# Reading a minibinder's interface with a DUF2383 protein

The starting design is an 83-residue minibinder that lies against the helices of its target, a DUF2383 domain-containing protein. All structures and binding effects here are computed rather than measured, and may be mistaken.

Target sequence: MKSQEAAVYREIQKNTDMAMKAIDTIAAKVYDDDLALQISRQSLEYAEIYNEASRQLIDGKAELYRSNALSDAMQKTEIHYHTMLNTSTGHLAEMMIRENNNGILELEKVLRHNENAGERPVSLAQQLIRLEEKNIKNLKQYL

Starting binder: LKQKVSKRQRRYLVRIAVKAQEIVYELTEEQGIFITDVEGTARNAAKAVLANGEHPEEVGLTTPEVVDLVMEVFFADPDDLAN

Backbone model:
Amino acid sequence: MKSQEAAVYREIQKNTDMAMKAIDTIAAKVYDDDLALQISRQSLEYAEIYNEASRQLIDGKAELYRSNALSDAMQKTEIHYHTMLNTSTGHLAEMMIRENNNGILELEKVLRHNENAGERPVSLAQQLIRLEEKNIKNLKQYL
Amino acid sequence: LKQKVSKRQRRYLVRIAVKAQEIVYELTEEQGIFITDVEGTARNAAKAVLANGEHPEEVGLTTPEVVDLVMEVFFADPDDLAN
């Protein structure tokens, strides 16, 4: 697998993993039933894209994205600290919107820096961007 | 949801869906596990949650009904969820 192709797939893995981890961390703080159901569905949508990126990297014999337990614990601690003072439905939705926007920015950057990655990883990254844009639109209903 | 549910039943479904999603996330996190069928994995996760200390009859639902309703939450058209 080409290095630019692998870089795009690893960013897709990282992006979807961070989104799923954030959802898993805030799930207990979500009191609005409709929001809780929506983010649970979003988590599975991210899992599908995560697994496709993983399949391509494995088939191409490239190195997978790897998070570690310390980094995961720090992200969870930051989320818990940030939500400790305000767990309103609107605040949680705003946090998720900001996370999704940051993810879109990182995907656009990796595509700009890896112009020779090929059609398949670019198509999957664009699919993820569209999913995140859809999720942002849906989350805005709770602001 | 194709089936109308009470507010209490909806809250129960939320709890089961969240627990099932956590199982799918944990399986995805383990990089040695290749999930080729996320929908099937989510269904099995919901069944596993319900097999462990859950009593859906307390809210007037059967285990198969809860599994099917949770799957609608995960994969149904958003218009169908507007109930």

The binder's helix 1 supplies much of the interface, from R10, which pairs with target D34, to T28 and E29 near target Y50. Helix 2 touches target E48, while helix 3 and the following loop cover target L37, S40, R41 and L44. Each round modifies the parent, meaning the best design so far, and is judged against it.

## Round 1: E29A and F75L

Binder E29 hydrogen-bonds to target S67 but lies near the acidic target D17 and D72. F75, in helix 3, rests on target L44. With E29A and F75L, predicted binding goes down, and the parent stays.

The variant cannot be placed reliably on the target, so its contacts cannot tell us which substitution is responsible.

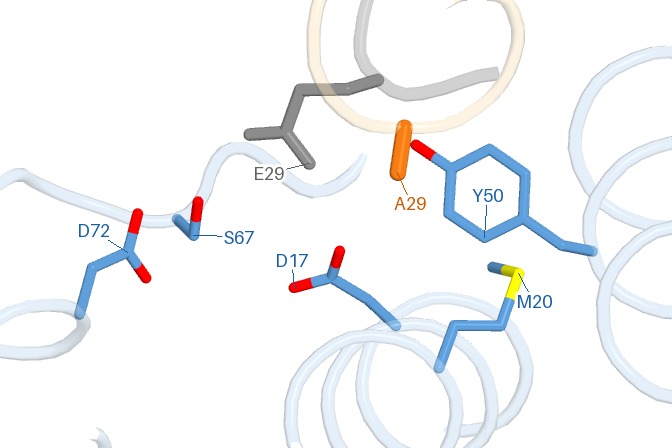
E29A near target D17, S67 and D72, with the old side chain gray, the new one orange and target residues blue. Throughout, dashed lines are the polar contacts of just the one model drawn; the text follows the consensus of the predictions, so the two can differ.

## Round 2: R11K and F74K

Binder R11, in helix 1, grazes target D33, and F74, in helix 3, covers target S40 and L44. For the variant with lysine at both, binding is predicted to deteriorate sharply.

No dependable pose emerges. Burying a charge beside target L44 is a plausible cost, though R11K is not tested separately.

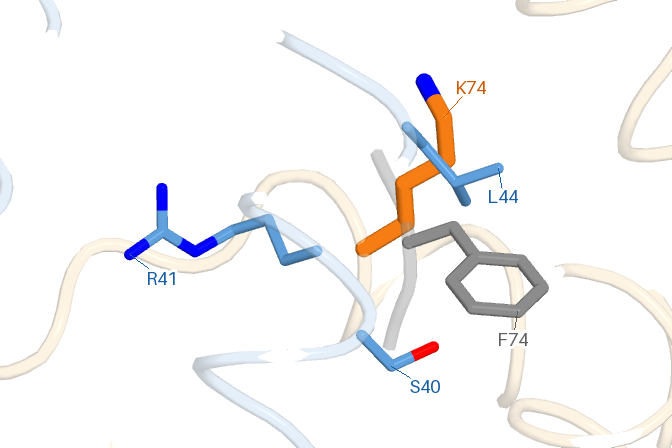
F74K beside target S40, R41 and L44.

## Round 3: E29I

Isoleucine replaces the binder glutamate that bonds to target S67 near target D17 and D72. The modelled binder holds the target far more tightly and becomes the parent.

I29 nestles against target D17, M20, K21 and Y50, and the backbone of binder I35 gains a hydrogen bond to target N51. The substitution probably both relieves charge repulsion and fills a partly nonpolar patch. Even charged residues such as lysine offer carbon chains to pack against.

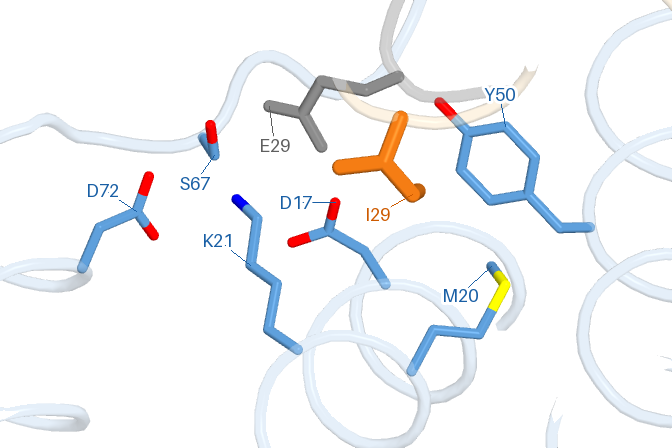
E29I among target D17, M20, K21 and Y50.

## Round 4: V24F

Binder V24, in helix 1, sits against target L44. What V24F does is greatly reduce predicted binding.

The variant has no trustworthy placement. The likely reason is crowding, since a phenyl ring needs much more room than valine.

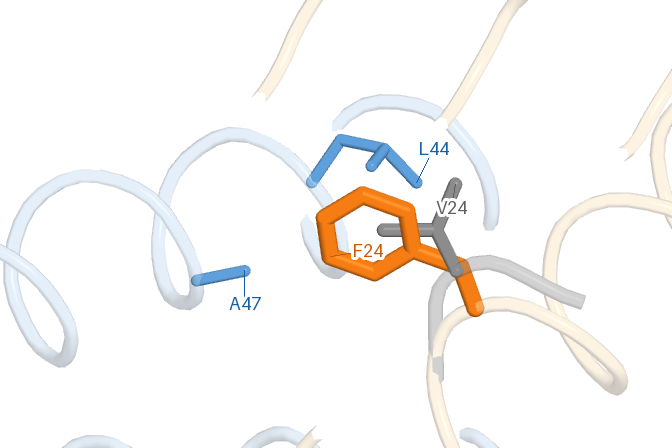
V24F beside target L44 and A47.

## Round 5: Q21H and A76D

Binder Q21, in helix 1, touches target S40, S43 and L44 and hydrogen-bonds to that S43. Loop residue A76 bonds to target R41 through its backbone. The prediction for Q21H with A76D is essentially no difference, so neither is kept.

H21 keeps the packing and bonds to target S40 instead, while D76 preserves the backbone bond. This continuity may explain the tie, although binder E22 now approaches the like-charged target D24.

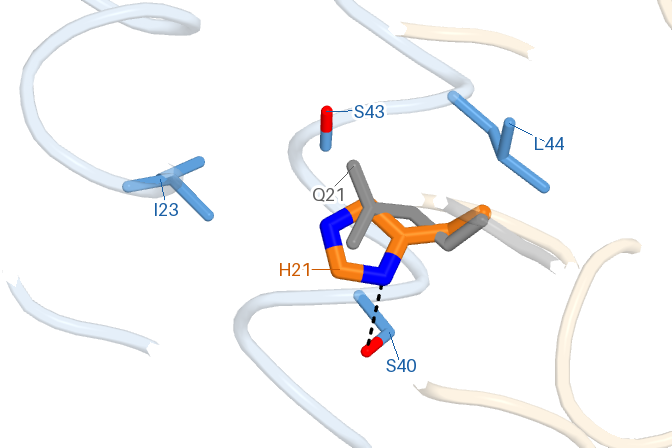
Q21H near target S40, S43 and L44.

## Round 6: T28K and V73I

Binder T28 leans on target Y50. V73, in helix 3, contacts target L37 and makes a backbone hydrogen bond to target R41. With T28K and V73I, predicted binding falls steeply.

The complex is too uncertain to read. A long, charged lysine may fit threonine's place poorly, but V73I could also contribute.

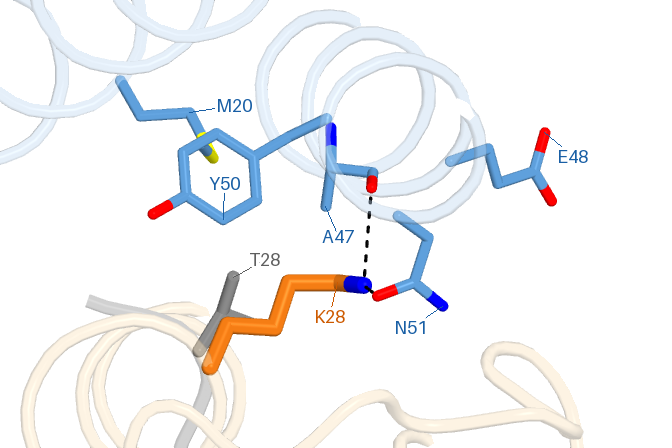
T28K near target A47, Y50 and N51.

## Round 7: I29L

Binder I29 contacts target D17, M20, K21 and Y50. For the I29L variant, binding is expected to weaken.

Leucine reaches the same residues, while binder V73 loses its backbone bond to target R41. Side-chain branching may subtly affect how the binder sits, but the local contacts do not explain the drop.

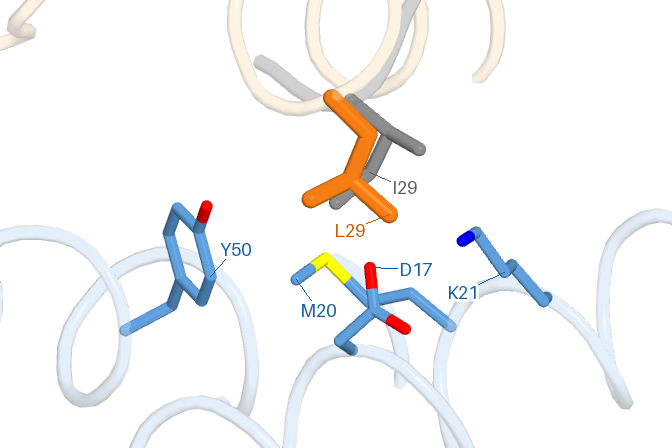
I29L among target D17, M20, K21 and Y50.

## Round 8: E72A

Binder E72, in helix 3, only brushes target R41. With E72A, the binder is predicted to hold the target much as the parent does, and the parent stays.

A72 makes no lasting contact, which suggests that the glutamate contributes little here.

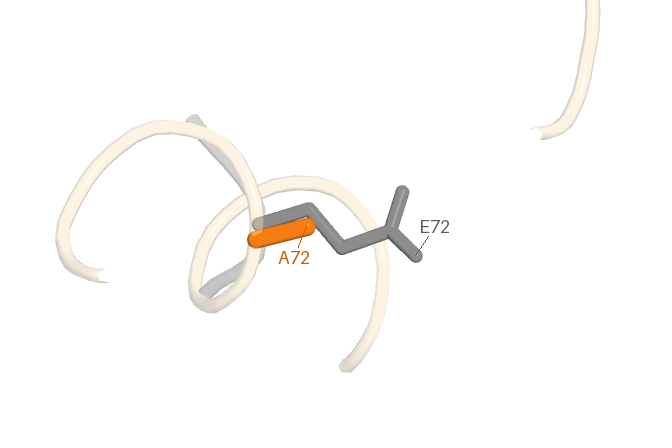
E72A, with no target residue close enough to draw.

## Round 9: F34S and V38M

Binder loop residue F34 rests on target S54, and V38, in helix 2, on target E48. Together, F34S and V38M reduce predicted binding.

S34 only skims target N51 and R55, while M38 meets target A47 and E48. Binder I35 gains a backbone bond to target R55, but R11 loses its salt bridge to target D33, I29 leaves target K21, and E22 nears target D24. These scattered costs may outweigh the gains, and neither substitution can be singled out.

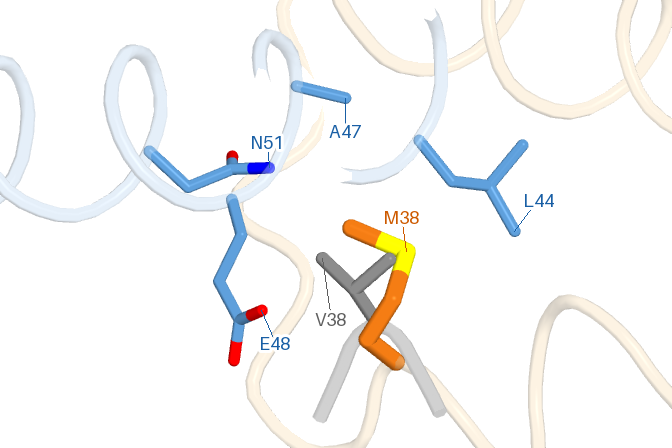
V38M near target L44, A47, E48 and N51.

## Round 10: L81V

Binder L81, in the terminal loop, lies against target R41. The computed verdict on L81V is no real change, so leucine stays.

The shorter valine has no consistent target contact, implying that this peripheral packing is dispensable.

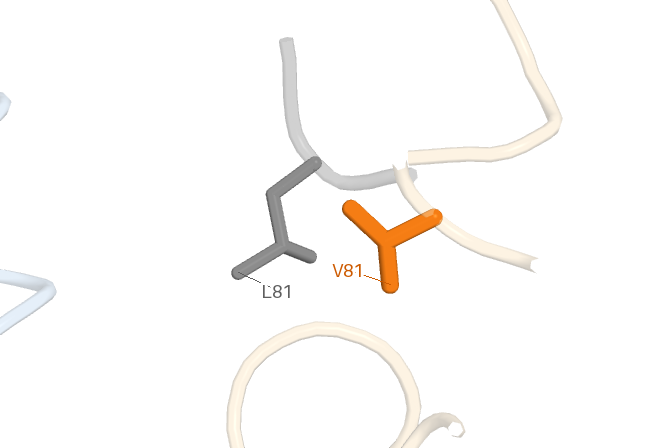
L81V, with the old binder laid onto the new pose and no target residue close enough to draw.

## Round 11: F74D and L81Y

Binder F74 contacts target L44, and L81 contacts target R41. With F74D and L81Y, predicted binding drops a long way.

No reliable arrangement is found. As in round 2, a charge at position 74 is suspect because shedding its water beside a leucine is costly, though the bulky tyrosine may share the blame.

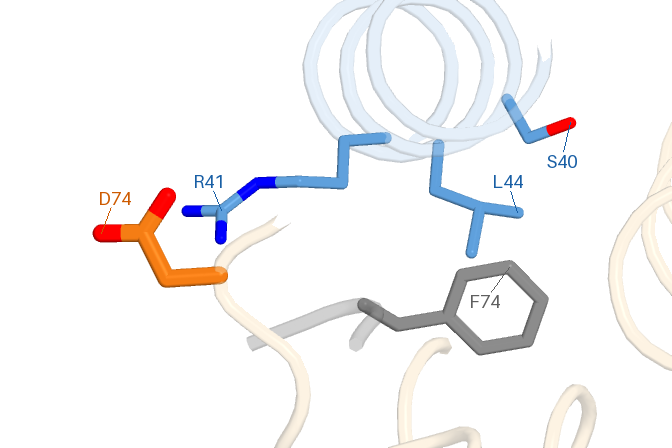
F74D near target S40, R41 and L44, with the variant laid onto the earlier design's pose.

## Round 12: E22K and F34V

Binder E22, in helix 1, has no stable partner in the parent, and F34 touches target S54. For the E22K and F34V variant, predicted binding improves, making it the new parent.

K22 forms a salt bridge with target D24, and V34 still touches target S54. Bridges also appear from binder K2 to target D34 and from binder R10 to target D33. Charge complementarity is an appealing explanation, but the valine's share is unknown.

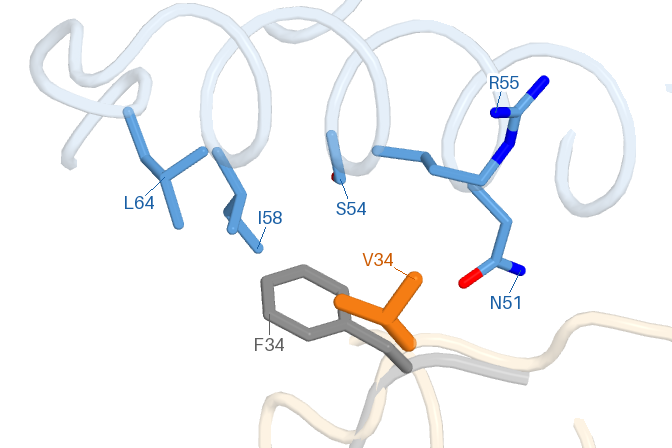
F34V near target N51, S54, R55 and I58.

## Round 13: V73L and F74L

Binder V73 meets target L37, while F74 meets target S40 and L44. With leucine at both, the modelled binder holds on more tightly, and both substitutions carry forward.

L73 keeps target L37 and makes a backbone bond to target R41, while L74 keeps target L44. Binder V18 now reaches target A36 and V38 reaches target L44, although the new bridges from binder K2 and R10 disappear. The pair may let the helices settle more snugly.

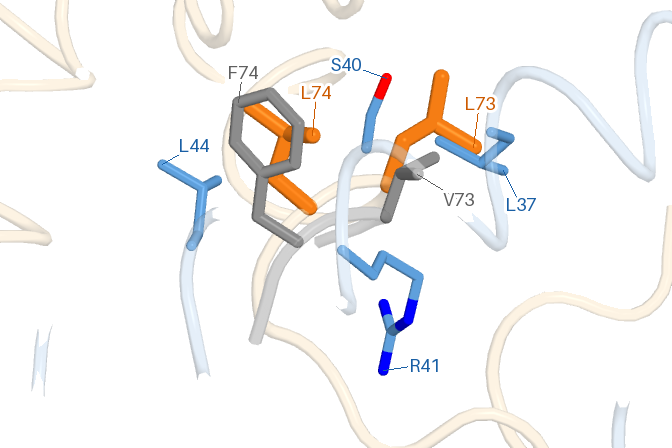
V73L and F74L beside target L37, S40, R41 and L44.

## Round 14: Y25N and L74V

Binder Y25, in helix 1, spreads across target M20, K21 and D24, and L74 touches target L44. The effect of Y25N with L74V is a large loss of predicted binding.

N25 keeps target M20 and hydrogen-bonds to target D24, while V74 shifts to target R41. Binder K22 loses its salt bridge, I29 its contact with target D17, and A76 its backbone bond. Shrinking both side chains probably leaves the interface underpacked.

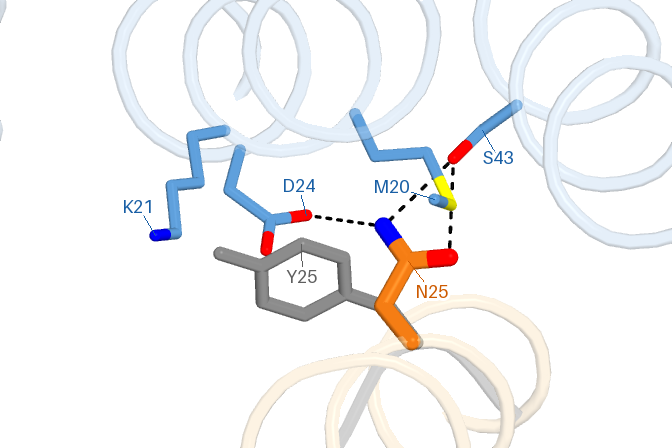
Y25N near target M20, K21 and D24.

## Round 15: V38I and L81V

Binder V38 contacts target L44 and E48, while L81 now just grazes target R41. The prediction for V38I with L81V is a tie, so the parent stays.

I38 touches target A47 and E48, V81 still grazes target R41, and binder I35 loses its bond to target N51. This region appears to tolerate small rearrangements.

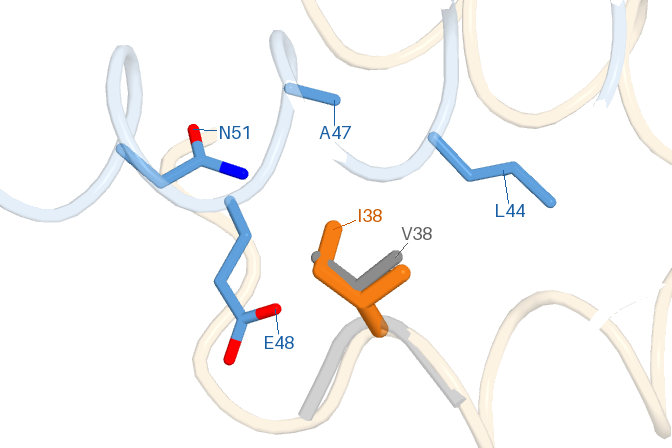
V38I near target L44, A47, E48 and N51.

## Round 16: R11Y and I29V

Binder R11 forms a salt bridge with target D33, and I29 contacts target D17, M20, K21 and Y50. With R11Y and I29V, predicted binding stays put, and neither is kept.

Y11 scarcely reaches target D33, and V29 retains only target M20 and K21. The contacts do not explain why these losses cost so little.

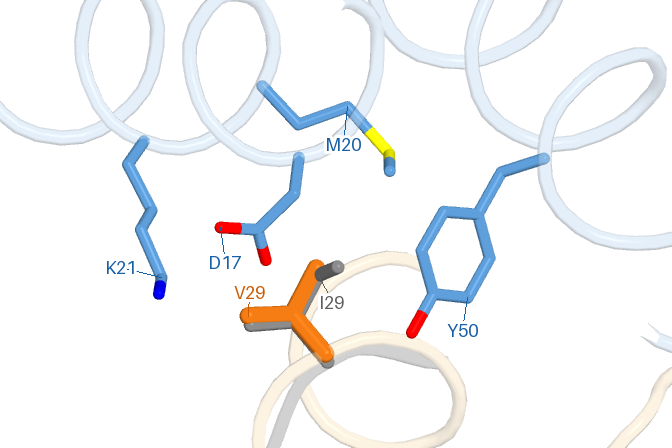
I29V among target D17, M20, K21 and Y50.

## Round 17: I35V and A76L

Binder loop residues I35 and A76 make backbone hydrogen bonds to target N51 and R41, respectively. For the I35V and A76L variant, binding is expected to persist about unchanged, leaving the parent in place.

Both bonds survive, and binder V38 adds target A47. Side-chain identity probably matters less where the main chain makes the contact.

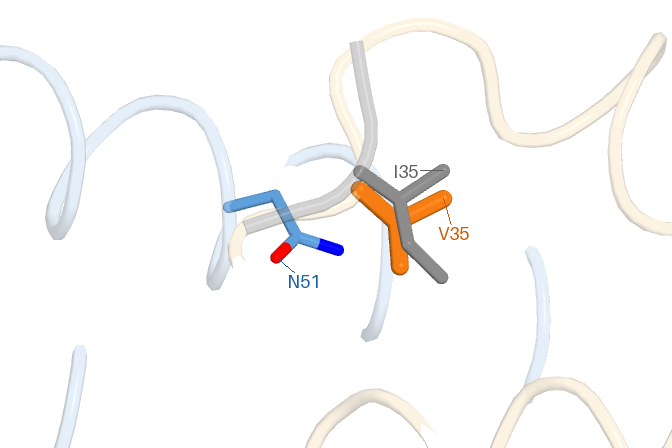
I35V beside target N51.

## Round 18: L74N

Binder L74 rests against target L44. With L74N, modelled binding is about as tight as the parent's, and leucine stays.

N74 still touches target L44 and adds a hydrogen bond to target S40, which may offset the cost of burying a polar group. Meanwhile, binder V38 leaves target L44, and binder E39 approaches the like-charged target E48.

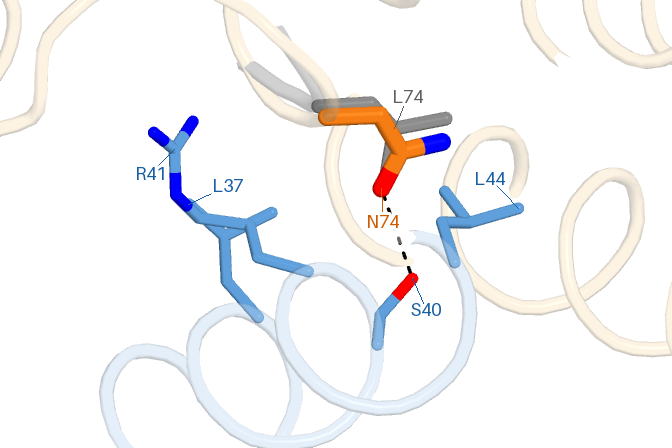
L74N near target L37, S40, R41 and L44.

## Round 19: I29L and P78D

Binder I29 sits among target D17, M20, K21 and Y50, and loop residue P78 lies on target R41. I29L and P78D leave predicted binding about as it is, so neither carries forward.

L29 keeps the same neighbours, while D78 forms a salt bridge with target R41 and a hydrogen bond to target N138. These may offset the leucine penalty seen in round 7, although the parent has since changed.

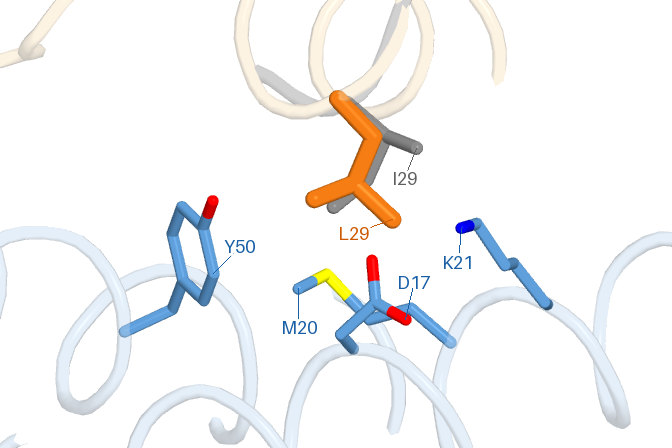
I29L beside target D17, M20, K21 and Y50.

## The best design of the series

The best design combines E22K, E29I, F34V, V73L and F74L. Its interface is modelled with confidence, and its predicted binding is far better than the start's.

Final binder: LKQKVSKRQRRYLVRIAVKAQKIVYELTIEQGIVITDVEGTARNAAKAVLANGEHPEEVGLTTPEVVDLVMELLFADPDDLAN

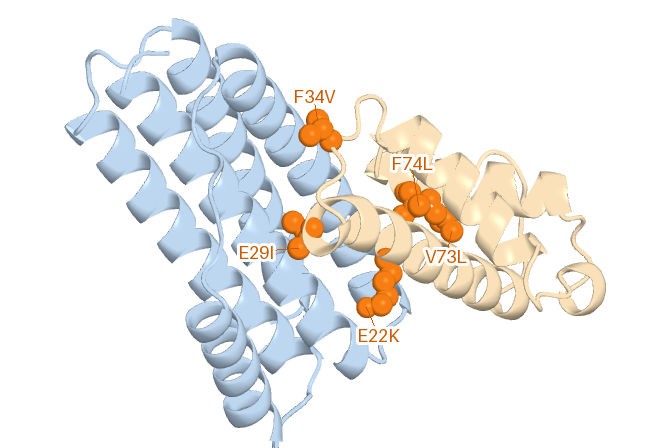
The final complex, with the target pale blue, the binder pale orange and side chains that differ from the start as orange spheres.

## What this target wants from a binder

The predictions favor a branched hydrophobic residue at binder position 29, against target M20 and K21, over an acid near target D17. Isoleucine gives the only gain traced to a single substitution, and valine and leucine match it only alongside other changes. Nearby, the favored design keeps the broad ring of Y25 and the compact T28, and offers positive charges to the target's acids: K22 to target D24 and R10 to target D34.

Around target L37 and L44, the predictions favor well-fitted nonpolar packing, with a small V24, leucines at 73 and 74, and V14 and F75 retained. Neutral polar groups are accepted where they can bond to a target serine, as at binder positions 21 and 74. Binder positions 35 and 76 work through the backbone and tolerate the substitutions tried, while E72 and L81 seem dispensable.

The clearest thing to avoid is a bulky ring at binder position 24. The predictions also disfavor a charge at 74, lysine at 28, and shrinking 25 and 74 together, though those warnings all come from paired substitutions.